The target is a glycerol acyltransferase from Bacteroidales, or possibly one domain of it. The site is a largely helical surface of aromatic and aliphatic side chains, with a few charged residues among them.

Target sequence: MEQQDIMHVDVAEILKKKAPDKARFVPGFVTSWLARIIHQDEINTALARFGKCESVDFADNIVRHTLEATYTPHGIDRLDTSKRYVFVSNHPLGGLDGMVLIACIGKRFKEVRFVVNDLLMFLKPLAPIFVPVNKFGRTGNESARAINEAFAGDAQILYFPAGLCSRKQKDGICDLPWKSTFLKKAKEYGRDIVPVFFNGRNSAFFYRLAKLRKALGIKFNIEMMFLPDEMFRQRGNSFELYFGEPIPISSIDSSKSMNEWVETIRNATYKLKPTK

Starting minibinder, 94 residues: DDDKTDIFKNPNYTLTIVEDDNSRIFVVKKPDNSFQILILLDDDDDDDDDEDELIIIEKKGDKVSYFIIVSDSEEDLDNLANLSILMFILKDDN

Here is the predicted structure of the unmutated complex.
Amino acid sequence: MEQQDIMHVDVAEILKKKAPDKARFVPGFVTSWLARIIHQDEINTALARFGKCESVDFADNIVRHTLEATYTPHGIDRLDTSKRYVFVSNHPLGGLDGMVLIACIGKRFKEVRFVVNDLLMFLKPLAPIFVPVNKFGRTGNESARAINEAFAGDAQILYFPAGLCSRKQKDGICDLPWKSTFLKKAKEYGRDIVPVFFNGRNSAFFYRLAKLRKALGIKFNIEMMFLPDEMFRQRGNSFELYFGEPIPISSIDSSKSMNEWVETIRNATYKLKPTK
Amino acid sequence: DDDKTDIFKNPNYTLTIVEDDNSRIFVVKKPDNSFQILILLDDDDDDDDDEDELIIIEKKGDKVSYFIIVSDSEEDLDNLANLSILMFILKDDN
Repeated sequence: MEQQDIMHVDVAEILKKKAPDKARFVPGFVTSWLARIIHQDEINTALARFGKCESVDFADNIVRHTLEATYTPHGIDRLDTSKRYVFVSNHPLGGLDGMVLIACIGKRFKEVRFVVNDLLMFLKPLAPIFVPVNKFGRTGNESARAINEAFAGDAQILYFPAGLCSRKQKDGICDLPWKSTFLKKAKEYGRDIVPVFFNGRNSAFFYRLAKLRKALGIKFNIEMMFLPDEMFRQRGNSFELYFGEPIPISSIDSSKSMNEWVETIRNATYKLKPTK
Repeated sequence: DDDKTDIFKNPNYTLTIVEDDNSRIFVVKKPDNSFQILILLDDDDDDDDDEDELIIIEKKGDKVSYFIIVSDSEEDLDNLANLSILMFILKDDN
């Protein structure tokens, strides 16, 4: 999928664009299956129903009405709404977690921008929130400027420092290594860091497929095509989010390297997880 | 008996599907002699012996690969089978 704002999902058109020479030869039962795992009809219903909502309301309506899910934030009420933060979260779900964060933080702080590359976040009603990175035809300078403008502004910045959603690893399901850009920009623009632990996971199928892909030598993350199905597998679920105390940006000094600070913040984030 | 065989032919491949009450076999063969065979064994009993299997045999160029995937989830195995067929059909031979 190109980085285009999506107001209507059509699997047949997507397949034609991605494989124009072979799309007409894909058997009908495979095309039907693909439409089911993308949840084409349900997403189009949600876009028709909520597509004119402001971005925060759109995200909340997807969570509460399309998925019939709930979320409970812990610790957000103690945060000062007059301050500009960077909220940094683990990324266990690959889409739905972002929508929950938009809804939760956006309700309290009113204006949010999100640095993310998840495919589910390219739905047109969410486009105003996204910091435009990695757009087709853009250079690194254009992406850097968009990030700088977002950090200089008054919106709260939401960030998944891992970039991709969590995978099953030696010590369990956790984020890939965190990148340092969020911290460098937080220091440059004087924003305190709020760690957020999102308590959730995808199905065992998602993680087993990722391992199978690696065993086959396939470097493209094919398991990500199932993220819409993973989101709808969460229908009716309840999610807990844990907001930590703000980490003053002034405390991020030369006592540790940048990478050591990133790891410290990542560990602090996972320490928010309840011990039960 | 009541077994079903469906054949889909086009210039890029032949797909043969053999299906009965407990199994589906998919054979995709391309003109360059690459092939994929998927054997999906469904358990339609009330979970007496409920481990279903997907066996994947693929030949791509000089490589022949064998995978046996066991699961208690028919949906997961169906998803793997359909994904495997889609990827094989869309893969360029060059």

All structures and binding effects described here are model predictions, and experiments might show otherwise. Each mutant carries edits to the reference, the best binder so far, which is initially the starting design.

## Mutant 1

The binder's helix changes from N to V at position 79 and L to E at position 86. N79 hydrogen-bonds to target W33 and touches F205 and F226, while L86 rests against target V26, V30 and L34. Predicted affinity decreases sharply, and no reliable complex emerges. A lost hydrogen bond or a charge among nonpolar groups could be responsible.

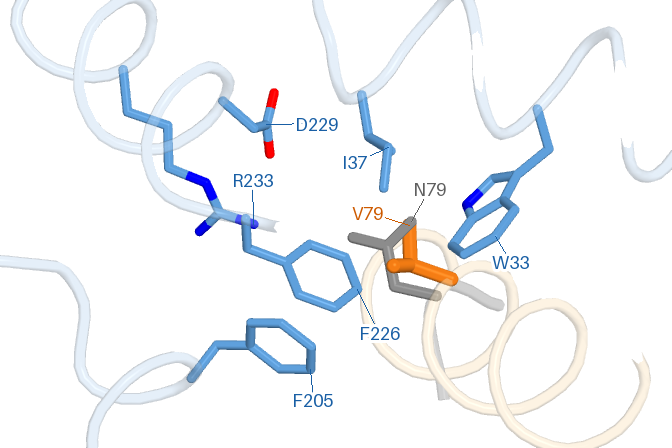
N to V at position 79, overlaid on the reference pose, with the old side chain gray, the new one orange and target residues, including W33, F205 and F226, blue. Only one of the repeated predictions is pictured each time, with dashes for its possible hydrogen bonds; the text follows the consensus of the predictions, so the two can differ.

## Mutant 2

The edits are N to D at position 12, which touches target F25, and L to F at position 80, which touches target F205. The mutant ranks lower. Its placement is uncertain, so contacts cannot show whether the charge or the bulk is at fault.

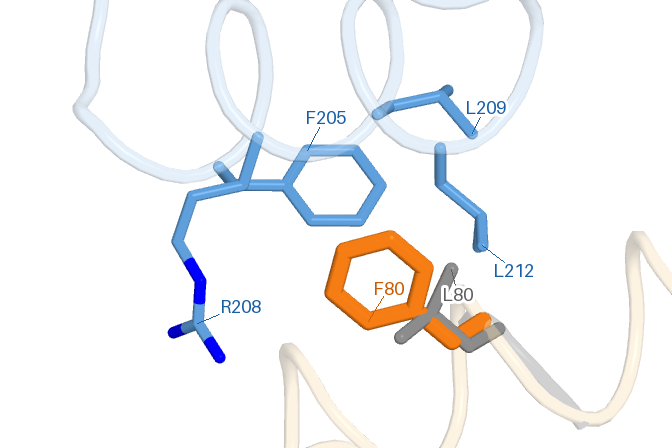
L to F at position 80, with target F205, L209 and L212.

## Mutant 3

L to Q at position 15 accompanies K to M at position 91. L15 lies against target F29, and K91 makes a backbone hydrogen bond with target K22. The pair is computed to be strongly unfavorable, leaving no dependable pose. Polar glutamine may be a poor partner for the target's ring.

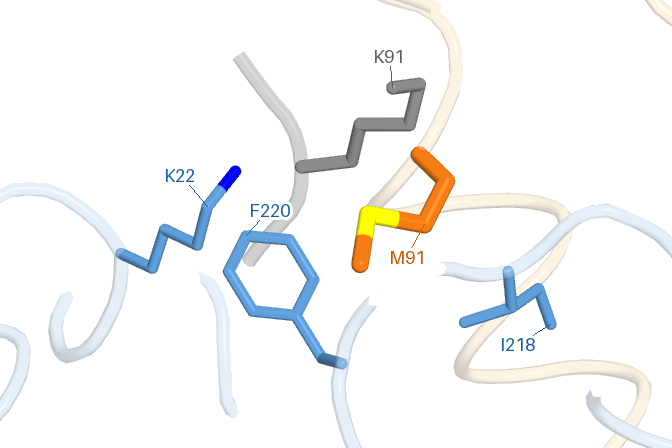
K to M at position 91, with target K22, I218 and F220.

## Mutant 4

This mutant combines N to L at position 79 with N to Y at position 82. Both asparagines meet target W33, the first through a hydrogen bond. The edits are predicted to diminish binding greatly, and the binder cannot be placed with confidence. Leucine cannot supply that side-chain bond, and tyrosine may crowd the tryptophan.

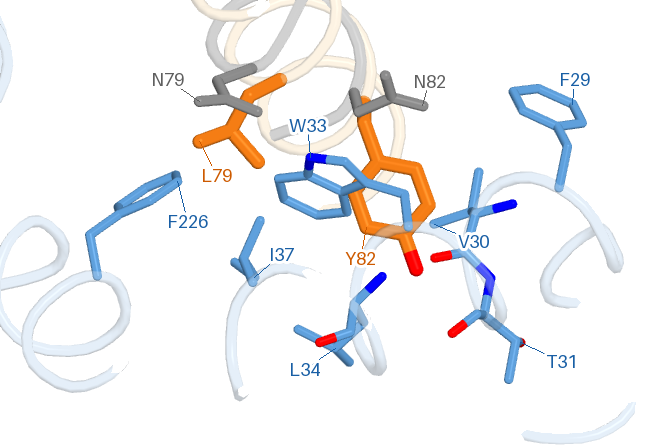
N to L at position 79 and N to Y at position 82, overlaid on the reference pose near target W33 and F226.

## Mutant 5

F to W at position 67 comes with E to Q at position 75. F67 touches target L216, and E75 sits near the like charge of target D229. Predicted affinity is essentially unchanged, and the reference stays. W67 keeps the leucine contact, while Q75 has no steady partner. Relieving the repulsion seems to offer little, unless the edits offset each other.

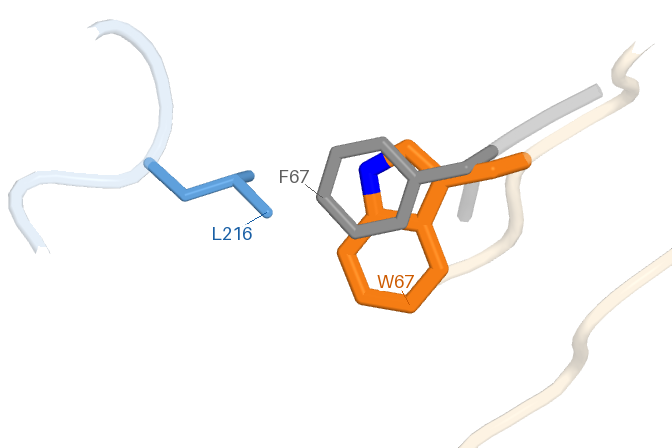
F to W at position 67, beside target L216.

## Mutant 6

One binder strand receives F to L at position 67 and S to E at position 71. F67 meets target L216, whereas S71 only grazes target R208. The mutant ranks far lower and lacks a trustworthy pose. Position 67 may need a large ring, or the glutamate may disturb the strand.

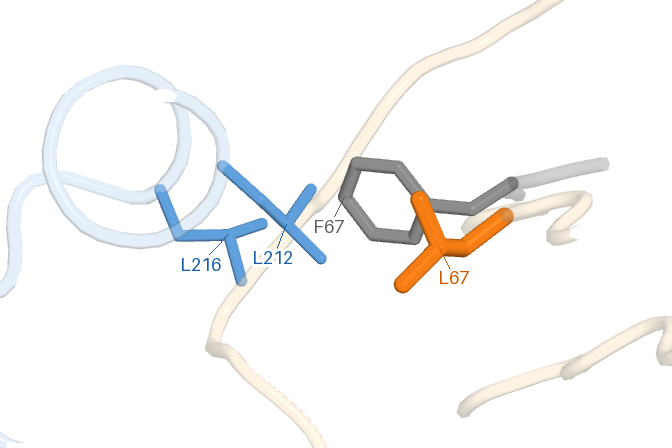
F to L at position 67, overlaid on the reference pose with target L212 and L216.

## Mutant 7

The edits are Y to K at position 66, in a strand, and S to L at position 84, in the helix. Neither old residue contacts the target steadily. Predicted affinity increases greatly, and this mutant becomes the reference.

The new residues also lack steady target contacts, but others shift. Binder I69 and L80 gain target L212, binder M87 gains target I218, and binder N79 and L80 leave target F205. The effect is probably indirect, perhaps through how the helix sits against the strands, and cannot be assigned to either edit.

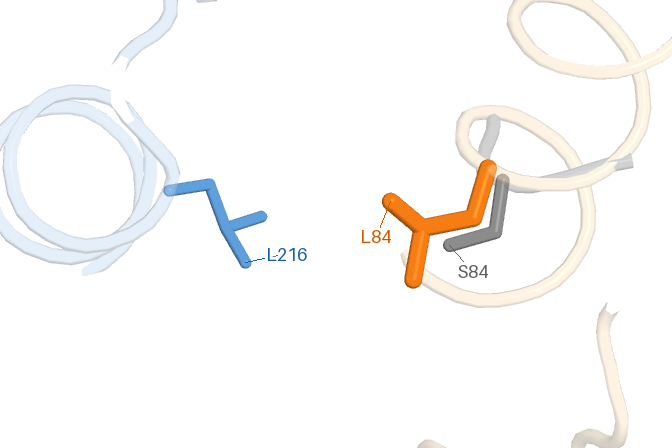
S to L at position 84, with target L216.

## Mutant 8

L to R at position 86 is paired with M to F at position 87. L86 touches target V26 and V30, and M87 touches target I218 and I222. The combination is computed to be highly unfavorable, with no reliable bound arrangement. As with glutamate earlier, a charge at position 86 probably suits its nonpolar surroundings poorly, though phenylalanine may contribute.

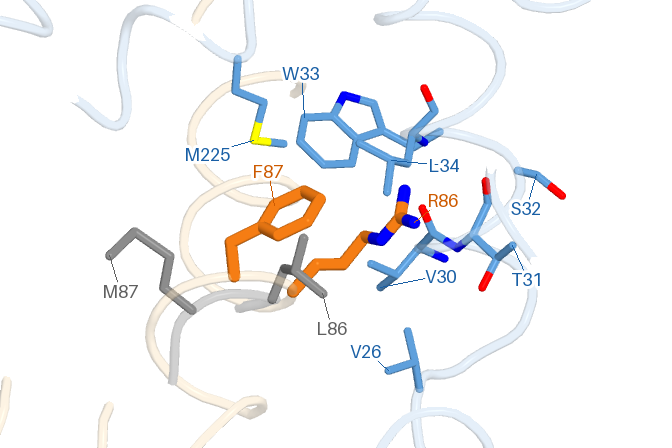
L to R at position 86 and M to F at position 87, overlaid on the reference pose with target V26, V30 and L34.

## Mutant 9

The helix takes L to I at position 80 and L to P at position 83. L80 meets target L212, while L83 nestles among target W33, L209, M225 and F226. Predicted affinity decreases steeply, and the pose is unresolved. Proline is the likelier cause, since it interrupts helical hydrogen bonding and replaces a well-surrounded side chain.

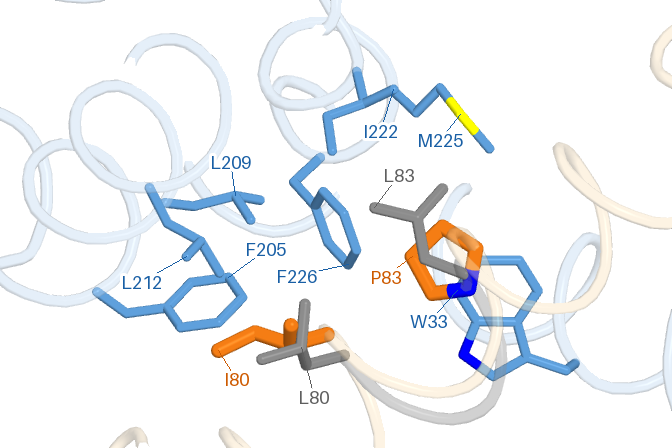
L to P at position 83 and L to I at position 80, with target W33, L209, L212 and F226.

## Mutant 10

Here L to E at position 15 joins L to W at position 80. The leucines touch target F29 and L212, respectively. These edits are predicted to diminish binding. W80 spans target F205, L209 and L212, and binder E75 gains a salt bridge to target R233 while nearing D229. However, E15 exchanges target F29 for P27, and the binder loses backbone hydrogen bonds with target F25 and R208. Those losses may outweigh the added packing.

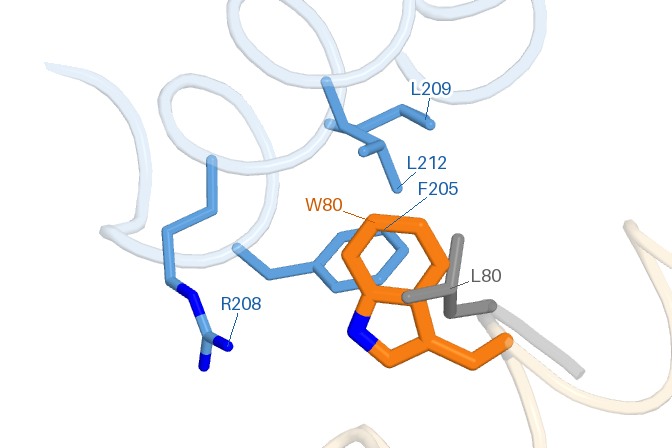
L to W at position 80, among target F205, L209 and L212.

## Mutant 11

E to I at position 58 accompanies M to Y at position 87. E58 has no steady target partner, and M87 lies against target I218 and I222. The mutant ranks higher, and both edits are carried forward. Y87 retains both isoleucines, I58 brushes target L216, and binder F67 and L83 gain target A215 and I222, respectively. The ring may fit this patch better, or removing a nearby charge may help.

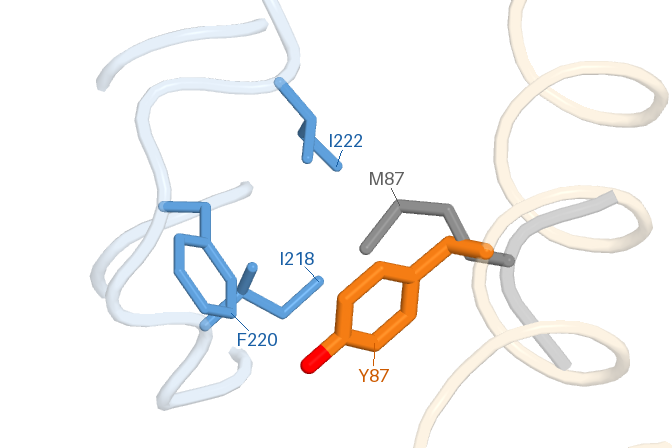
M to Y at position 87, with target I218, F220 and I222.

## Mutant 12

The edits are N to I at position 82, beside target W33, and Y to F at position 87, beside target I218 and I222. They are computed to be unfavorable. Those contacts all persist and I82 adds target V30, so packing does not explain the result. The lost amide or hydroxyl may matter for solvation or the binder's own structure.

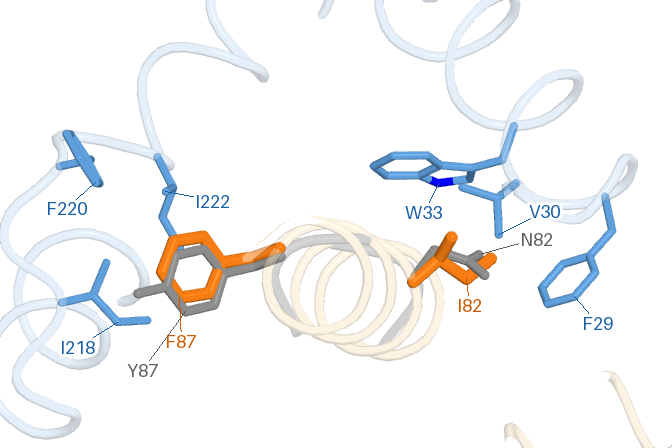
Y to F at position 87 and N to I at position 82, with target V30, W33, I218 and I222.

## Mutant 13

This mutant carries N to L at position 12, L to F at position 86 and F to Y at position 88. N12 touches target F25, L86 touches target V30, and F88 has no steady target contact. Together the edits are predicted to boost binding, giving a new reference.

L12 meets target K22 and F25, F86 reaches target V30, W33, L34 and M225, and Y88 skims target L216 and I218. Binder L83 gives up target M225. Fuller nonpolar packing by F86 is a plausible reason, although no edit is tested alone.

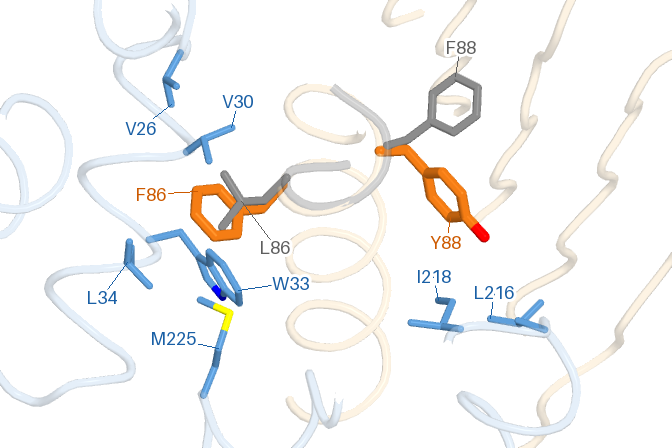
L to F at position 86 and F to Y at position 88, with target V30, W33, L216 and M225.

## Mutant 14

D to Q at position 43 comes with N to P at position 82. D43 is a loop residue without a steady target partner, and N82 rests on target W33. Predicted affinity decreases. P82 still touches the tryptophan and a few contacts appear elsewhere, so the cost may lie in proline straining the helix or in losing the amide.

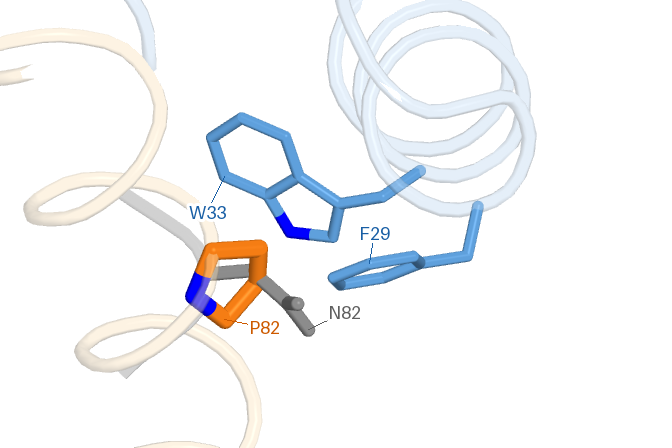
N to P at position 82, with target F29 and W33.

## What the target favors

The best design is mutant 13, which includes the edits of mutants 7 and 11 and ranks far higher than the start.

Final sequence: DDDKTDIFKNPLYTLTIVEDDNSRIFVVKKPDNSFQILILLDDDDDDDDDEDELIIIIKKGDKVSKFIIVSDSEEDLDNLANLLIFYYILKDDN

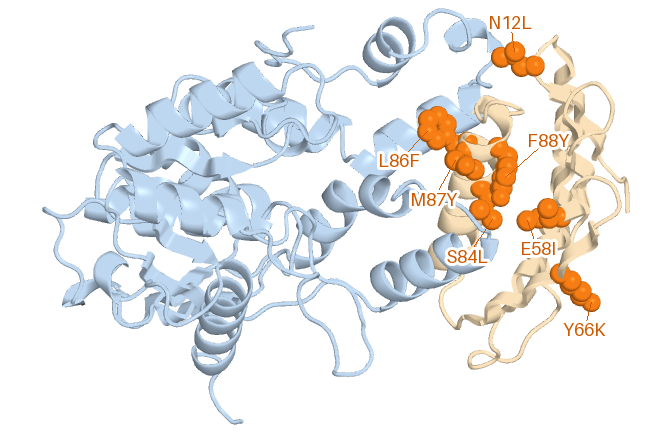
The final complex, with the target pale blue, the binder pale orange and side chains that differ from the start as orange spheres.

The predictions favor a helix with a broad nonpolar face. Binder L80 meets target L212, binder L83 and F86 pack around target W33, and binder Y87 covers target I218 and I222. The strands extend this face, with binder L15 and I17 on target F29 and an aromatic residue at position 67 on target L216. Binder L12 and Y13 engage target F25.

Polar contacts accompany the packing: binder N79 hydrogen-bonds to target W33, and binder D76 and D92 form salt bridges with target R233 and K22, respectively. Binder K66 and L84 are favored as a pair despite having no steady target contact.

Because edits always come in groups, cautions about single positions are inferences. The predictions argue against charge at binder position 86, polar residues at 15, proline in the helix, and replacing N79, L80 or N82. Extra contacts alone do not ensure higher predicted affinity.